The target was the bacterial addiction module antidote protein HigA.

Target sequence: MKMHNPPHPGLVLREYIEGMKIGEVAQKLGVSRISLSRILNGKTAITPEMATRIGLALNNSPSMWLGMQADYDLWQIEQNQTFHITPIYA

Starting binder sequence: SEEEKLIEELVKRLHRIPKLFGLDVSKDDLREIVRALVEDQDNLETKALKILAEKVKGKASPHTIDTLVDIIVDLYLFIFFNQ

Modelled complex:
């Protein structure tokens, strides 16, 4: 079942790192500060690689981050695109 | 007490998250959920689900509720292990 208007997972990630310096978190993740900042502002997707880095750093499941990203991406598709596809089994 | 400090820290960390999902869940409601997790470490997801589902009944899809439960339990574990 699809989620209505889900948040970008970067906005959820902000709550995990509340009070930490973005540059220090980026260093621990092994990524640039700009890359992390774009994710935290909802400008860039959490890729499978990034979900793995975050999961290792926060000791949680990469699939949680990827699931939230998928929900967000599916909602964006629904808002921005129309497809002309009929069911194979109608 | 240390338990009460943990509960309040978790409520502070969690209070903005339901709004991200378009839901109005009060700090008192979050405190009820968090206290249940702190008081008994068994079946964390099930307990959070039971309480949250009642608080947002009719206002959120099952998928939204499941996602929030995952975040709540995950943040609880994250904070607990960093104490």
């Amino acid at each position: 079942m699809k989620m209505h208007n889900p948040p970008h997972p970067g906005l959820v990630l902000r709550e995990y790192i509340e009070g930490m310096k973005i540059g220090e978190v980026a260093q621990k993740l092994g990524v640039s500060r700009i890359s992390l900042s774009r994710i935290l502002n909802g400008k860039t997707a959490i890729t499978p690689e990034m979900a793995t880095r975050i999961g290792l750093a926060l000791n949680n499941s990469p699939s949680m981050w990827l699931g939230m990203q998928a929900d967000y991406d599916l909602w964006q598709i629904e808002q921005n695109q129309t497809f002309h596809i009929t069911p194979i089994y109608a | 007490s240390e338990e009460e400090k943990l509960i309040e820290e978790l409520v502070k960390r969690l209070h903005r998250i339901p709004k991200l999902f378009g839901l109005d869940v009060s700090k008192d409601d979050l405190r009820e959920i968090v206290r249940a997790l702190v008081e008994d470490q068994d079946n964390l997801e099930t307990k959070a689900l039971k309480i949250l589902a009642e608080k947002v009944k009719g206002k959120a899809s099952p998928h939204t509720i499941d996602t929030l439960v995952d975040i709540i339990v995950d943040l609880y574990l994250f904070i607990f292990f960093n104490q």

All structures were predicted, and effects on binding were judged by scoring the modelled interfaces rather than by measurement.

## Candidate 1

The binder's edits were R to Q at position 16, F to Y at 21, D to Q at 70 and L to Y at 75. R16 had formed salt bridges with target E15 and E18, F21 had packed against target M3, P7 and V12, D70 had grazed target M64, and L75 had rested on target Y16.

The candidate scored far below the starting sequence, which remained the parent sequence. Q16 lacked the salt bridges, Y21 shifted toward target P6, and Y75 hydrogen-bonded to the target's E15 backbone. The larger side chains may have disturbed the packing, but no edit was isolated.

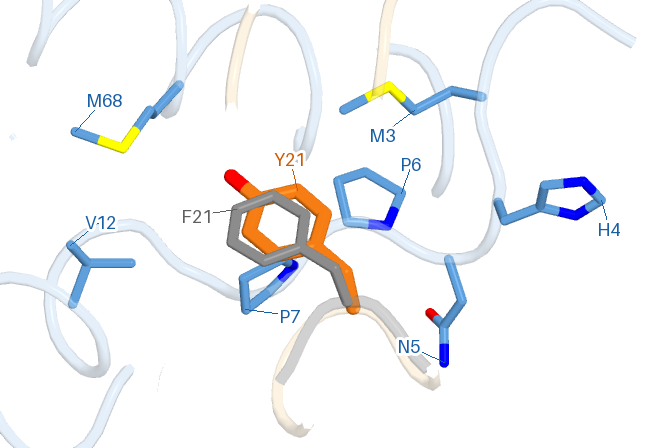
F to Y at position 21 near target M3, P6, P7 and V12, with the old side chain gray, the new one orange and target residues blue. Here and below, any dashes link polar atoms that lie close in one sampled model; only those that persist from model to model count as bonds in the text.

## Candidate 2

Next came R to G at position 13, T to I at 64, I to V at 71 and F to R at 78. R13 and T64 had only brushed the target. I71 had packed against target V12 and M68, and F78 against target Y16 and L58.

Predicted affinity was essentially unchanged, and the parent sequence stayed. V71 and R78 kept those partners, R78 adding a hydrogen bond to the target's L58 backbone. The binder shifted, exchanging its packing on target M3 for H4, so gains and losses may have cancelled.

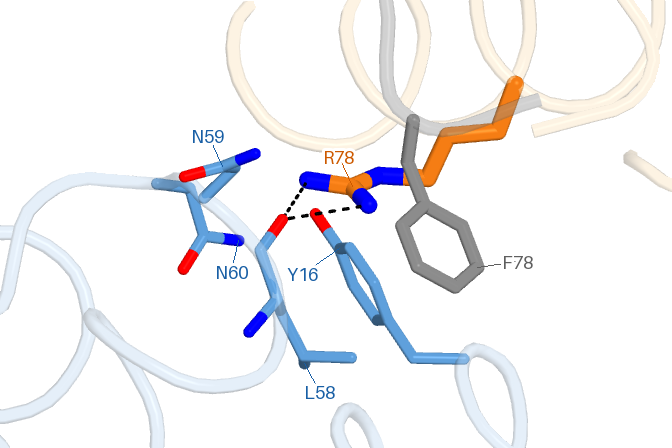
F to R at position 78, beside target Y16 and L58.

## Candidate 3

This candidate combined L to K at position 20, T to S at 64, L to G at 75 and F to Y at 78. L20 had lain against target P7, L11 and V12, T64 near target M3, and both L75 and F78 against target Y16.

It scored far below the parent sequence, with no reliable binding arrangement. Placing a charge on a nonpolar patch while removing the leucine at 75 plausibly cost much of the packing.

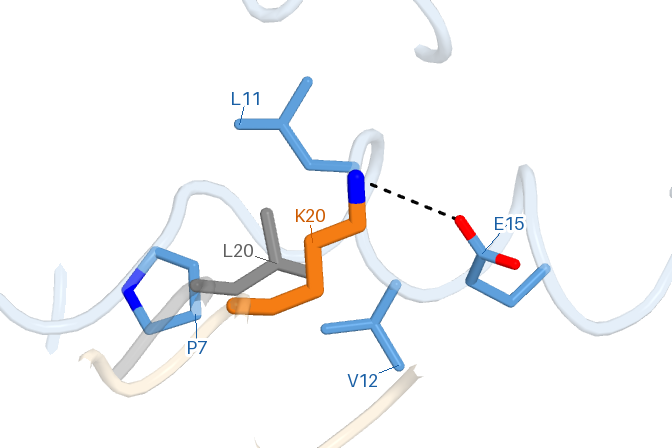
L to K at position 20, by target P7, L11 and V12.

## Candidate 4

The edits were R to Y at position 13, R to K at 16, L to Y at 20 and I to E at 71. The arginines had faced target E15 and E18, while L20 and I71 had both touched target V12.

Predicted affinity decreased sharply, and the binder could not be placed with confidence. Burying glutamate against nonpolar residues is costly, which offered one explanation.

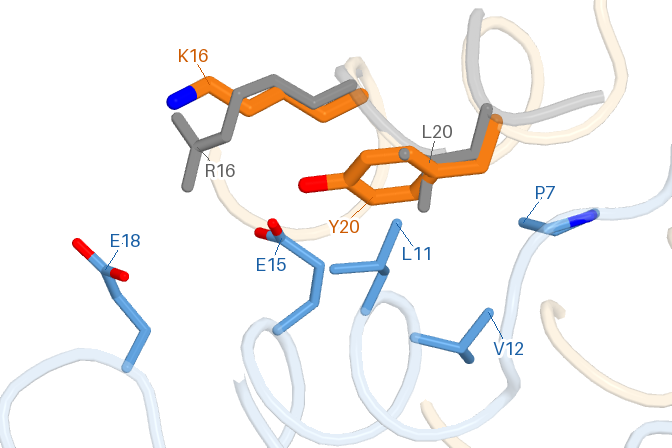
L to Y at 20 and R to K at 16, overlaid on the earlier design's pose near target L11, V12, E15 and E18.

## Candidate 5

Here R to K at position 16 accompanied L to M at 20, I to T at 71 and L to E at 75. R16 had paired with the target's glutamates, and the others had covered the patch around target V12 and Y16.

The result fell far below the parent sequence, again without a trustworthy pose. Polar residues at 71 and 75 probably suited that hydrophobic patch poorly.

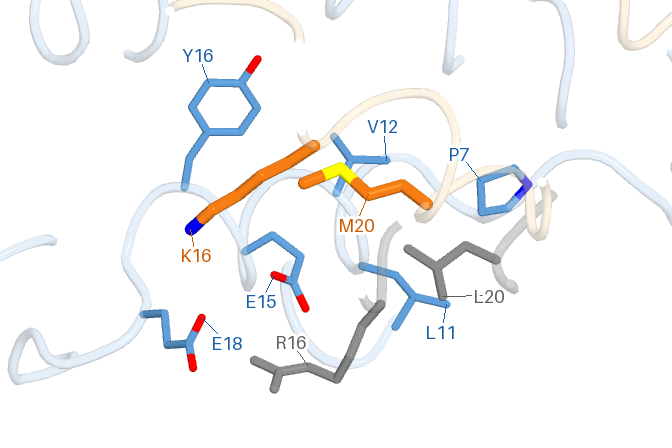
L to M at 20 and R to K at 16, near target P7, V12, E15 and E18.

## Candidate 6

The edits were T to M at position 64, D to E at 66, D to S at 74 and Y to F at 76. T64 had skimmed target M3, and D74 had hydrogen-bonded to target Y16 and N60. D66 and Y76 had made no lasting target contact.

The candidate scored above the parent sequence and replaced it. The binder's M64 packed against target M3, and S74 kept both hydrogen bonds, while E66 and F76 stayed off the interface. Binder R13 and the backbone of I71 gained hydrogen bonds to target E15 and Y16, respectively. Added nonpolar contact and a smaller, uncharged residue at 74 may both have helped.

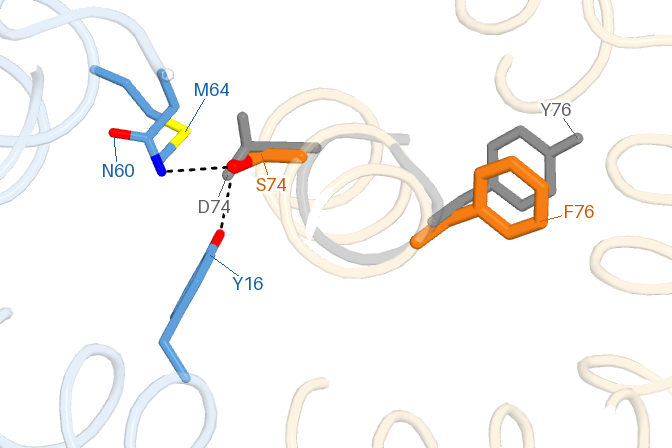
D to S at 74 and Y to F at 76, with target Y16, N60 and M64.

## Candidate 7

The new parent sequence received R to K at position 13, I to L at 17, L to V at 20 and D to Q at 70. R13 had bound target E18 and the E15 backbone, I17 had touched target E15, L20 had reached target V12, and D70 had packed against target M64.

Predicted affinity decreased steeply. K13 kept the salt bridge but lost the hydrogen bond, V20 fell short of target V12, and Q70 hardly met target M64. Several conservative edits apparently added up to a looser fit.

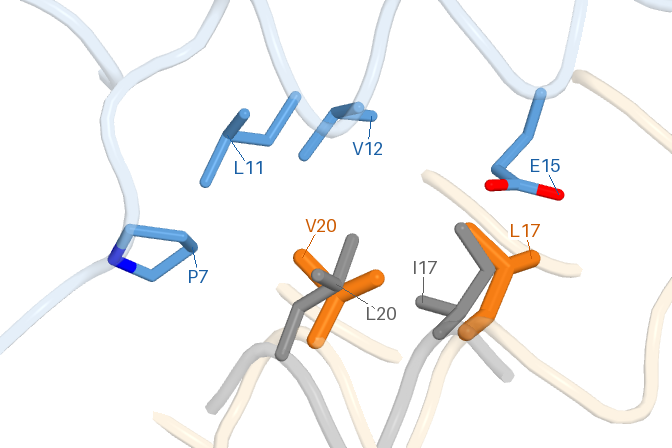
L to V at 20 and I to L at 17, near target P7, L11, V12 and E15.

## Candidate 8

This candidate carried D to G at position 42, T to K at 46, K to Q at 47 and D to K at 70. Only D70 had consistently touched the target, at M64.

It scored level with the parent sequence, which was retained. K70 still packed against target M64, suggesting that this contact tolerated either charge.

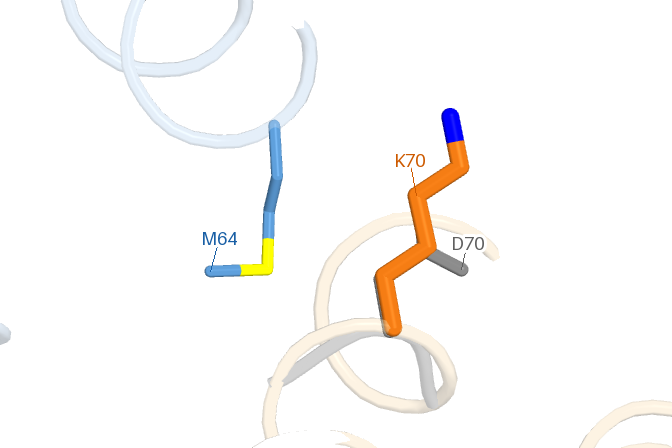
D to K at position 70, beside target M64.

## Candidate 9

The edits were R to I at position 16, I to K at 17, M to R at 64 and S to V at 74. R16 and I17 had contacted target E15, binder M64 had packed against target M3, and S74 had bonded to target Y16 and N60.

A large decrease in predicted affinity followed, and no dependable pose emerged. Valine cannot make serine's side-chain hydrogen bonds, one possible cause among several.

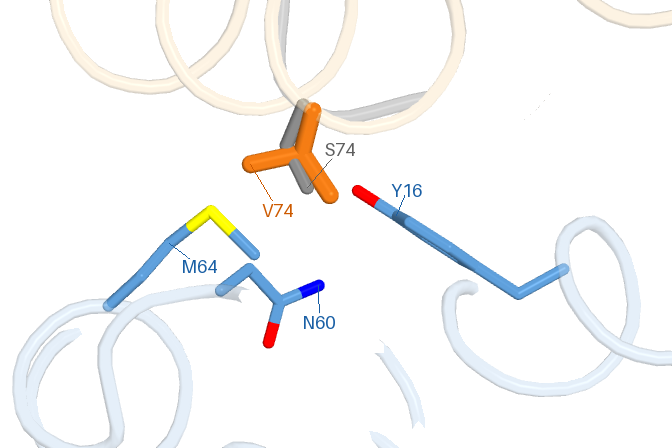
S to V at position 74, overlaid on the earlier design's pose near target Y16, N60 and M64.

## Candidate 10

All edits fell in the binder's fourth helix: D to M at position 70, I to Q at 71, S to G at 74 and F to L at 78. D70 had touched target M64, I71 target V12 and M68, and S74 and F78 target Y16.

The candidate scored far below the parent sequence. Q71 added a hydrogen bond to target Y16, but G74 lost serine's bonds and L78 scarcely reached the target. The new bond apparently could not offset these losses.

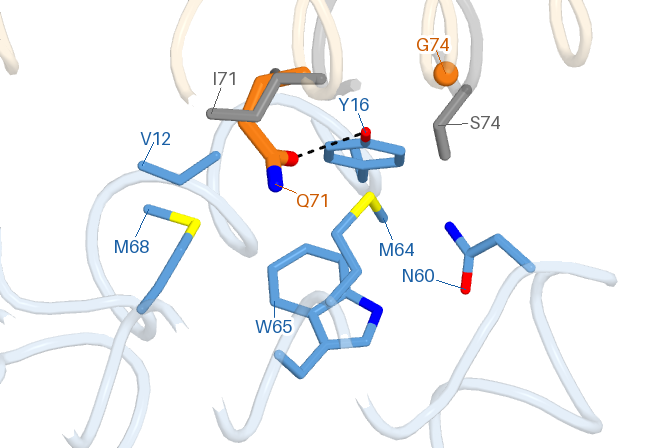
I to Q at 71 and S to G at 74, near target V12, Y16, N60 and M68.

## Candidate 11

F to L at position 21 was joined by H to F at 63, L to I at 75 and F to L at 78. F21 and H63 had packed against target M3, and H63 had also hydrogen-bonded to target D71. L75 and F78 had flanked target Y16.

Predicted affinity decreased greatly. F63 lost the hydrogen bond, L21 kept only target P7, and L78 only target L58. The leucines probably covered too little of the surface the rings had occupied.

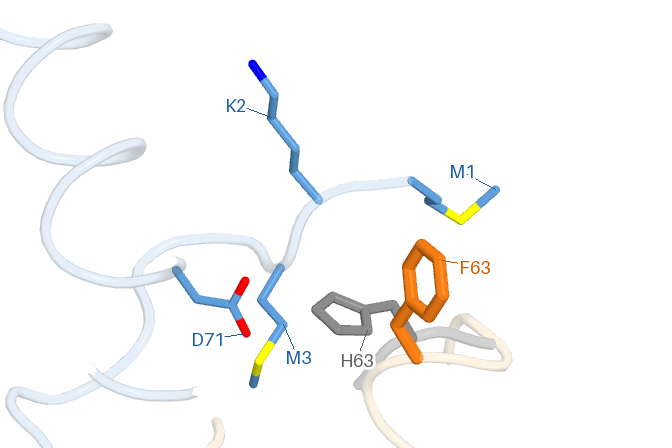
H to F at position 63, near target M1, M3 and D71.

## Candidate 12

The edits were I to F at position 17, D to Q at 70, S to E at 74 and L to V at 75. I17 and L75 had touched target E15, D70 and S74 target M64, and S74 and L75 target Y16.

This combination scored well below the parent sequence, a large drop. F17 spread onto target V12 and Y16, and E74 kept the hydrogen bonds, but V75 lost contact and binder I71 left target V12. The bulkier residues may have displaced the existing packing.

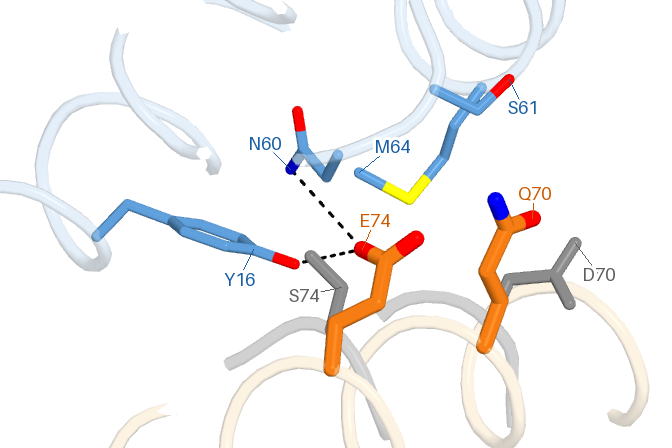
S to E at 74 and D to Q at 70, with target Y16, N60 and M64.

## Candidate 13

This candidate had F to M at position 21, S to M at 61, S to A at 74 and L to M at 75. F21 had covered target M3, P7 and V12, S74 and L75 had met target Y16, and S61, in a loop, had lacked a steady partner.

Predicted affinity decreased sharply. M61 reached the target's N-terminus, but M21 kept only target P7, and A74 lost the hydrogen bonds. Peripheral contact seemed a poor substitute for central interactions.

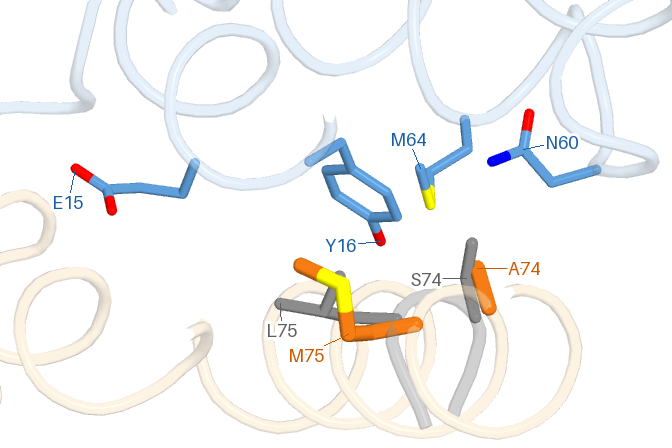
S to A at 74 and L to M at 75, near target E15, Y16 and N60.

## Candidate 14

The edits were I to V at position 17, L to F at 20, M to E at 64 and F to L at 78. I17 had touched target E15, L20 target P7, L11 and V12, binder M64 target M3, and F78 target Y16, M20 and L58.

The candidate scored below the parent sequence. F20 kept leucine's partners and added target E15, but L78 held only target L58, and binder S74 lost its bond to target N60. Weaker contact around target Y16 probably contributed.

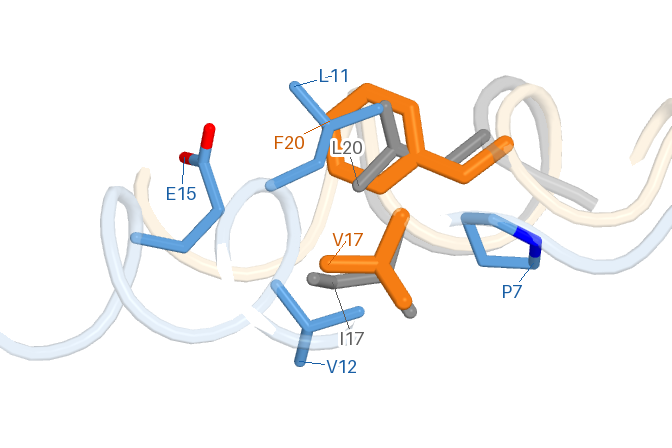
L to F at 20 and I to V at 17, by target P7, L11, V12 and E15.

## Candidate 15

Here the edits were I to N at position 17, L to Y at 20, S to H at 61 and S to T at 74. I17 and L20 had packed along target L11, V12 and E15, S74 had bonded to target Y16 and N60, and S61 had been free.

It scored far below the parent sequence and gave no credible pose. Added polarity at 17 and 20 was a plausible cause, though there were no contacts to confirm it.

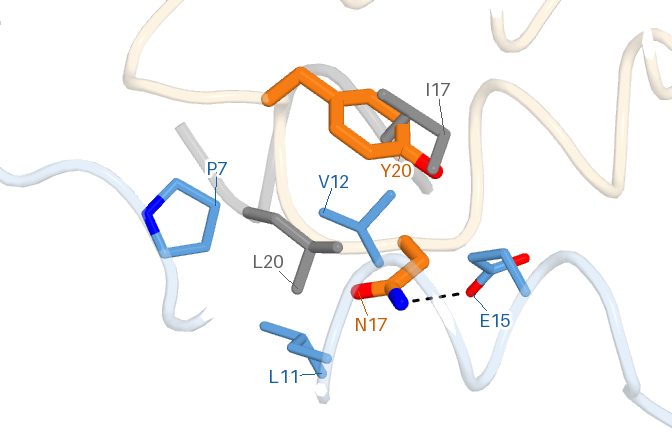
L to Y at 20 and I to N at 17, near target P7, L11, V12 and E15.

## Candidate 16

The edits were H to K at position 15, R to Q at 16, F to Y at 21 and D to K at 70. H15 had made no steady contact, R16 had paired with target E15 and E18, F21 had covered target M3, P7 and V12, and D70 had touched target M64.

Predicted affinity increased, and this became the parent sequence. Q16 packed against target E15 without salt bridges, Y21 kept target M3 and P7, and K70 kept target M64. These contacts did not explain the gain. The same Q16 and Y21 had appeared in candidate 1, so its decrease probably involved Y75, Q70 or the different background.

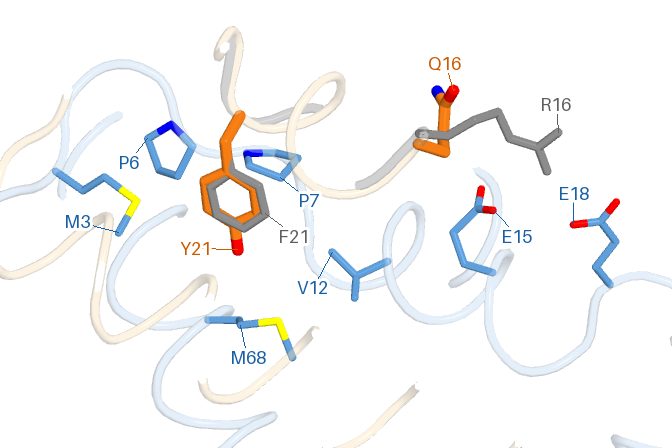
F to Y at 21 and R to Q at 16, near target M3, P7, E15 and E18.

## What the predictions favored

Candidate 16, which also carried the edits of candidate 6, was the best design. It scored far above the start, with a confidently predicted interface.

Final binder sequence: SEEEKLIEELVKRLKQIPKLYGLDVSKDDLREIVRALVEDQDNLETKALKILAEKVKGKASPHMIETLVKIIVSLFLFIFFNQ

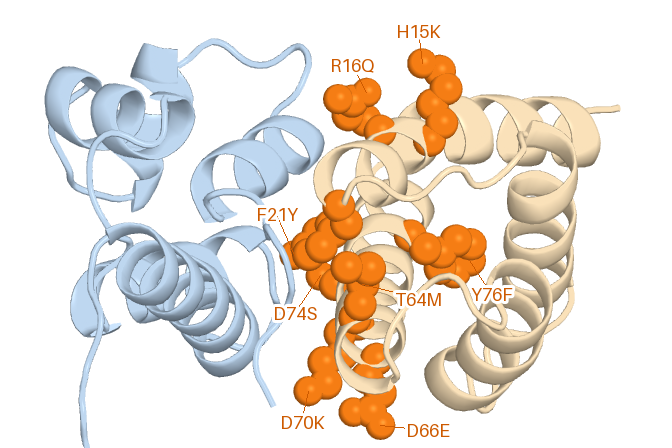
The final complex, with the target pale blue, the binder pale orange and side chains that differ from the start as orange spheres.

Because edits came in groups, these preferences are inferences. The predictions favored hydrophobic packing from the binder's first and fourth helices: leucine at 20 against target P7, L11 and V12, isoleucine at 17 against target E15, an aromatic ring at 21 over target P7, and isoleucine or valine at 71 against target V12 and M68. Target Y16 was best served by leucine at 75 and by phenylalanine, or possibly a long arginine, at 78.

Around this core, they favored serine at 74 bonding to target Y16 and N60, histidine at 63 bonding to target D71, methionine at 64 against target M3, and arginine at 13 engaging target E15 and E18. Salt bridges from position 16 were dispensable, and lysine was accepted at 70. Predicted affinity decreased in every candidate that replaced L20, L75 or S74, put a polar residue at 71, or shortened F21 or F78 to leucine, making these the edits to avoid.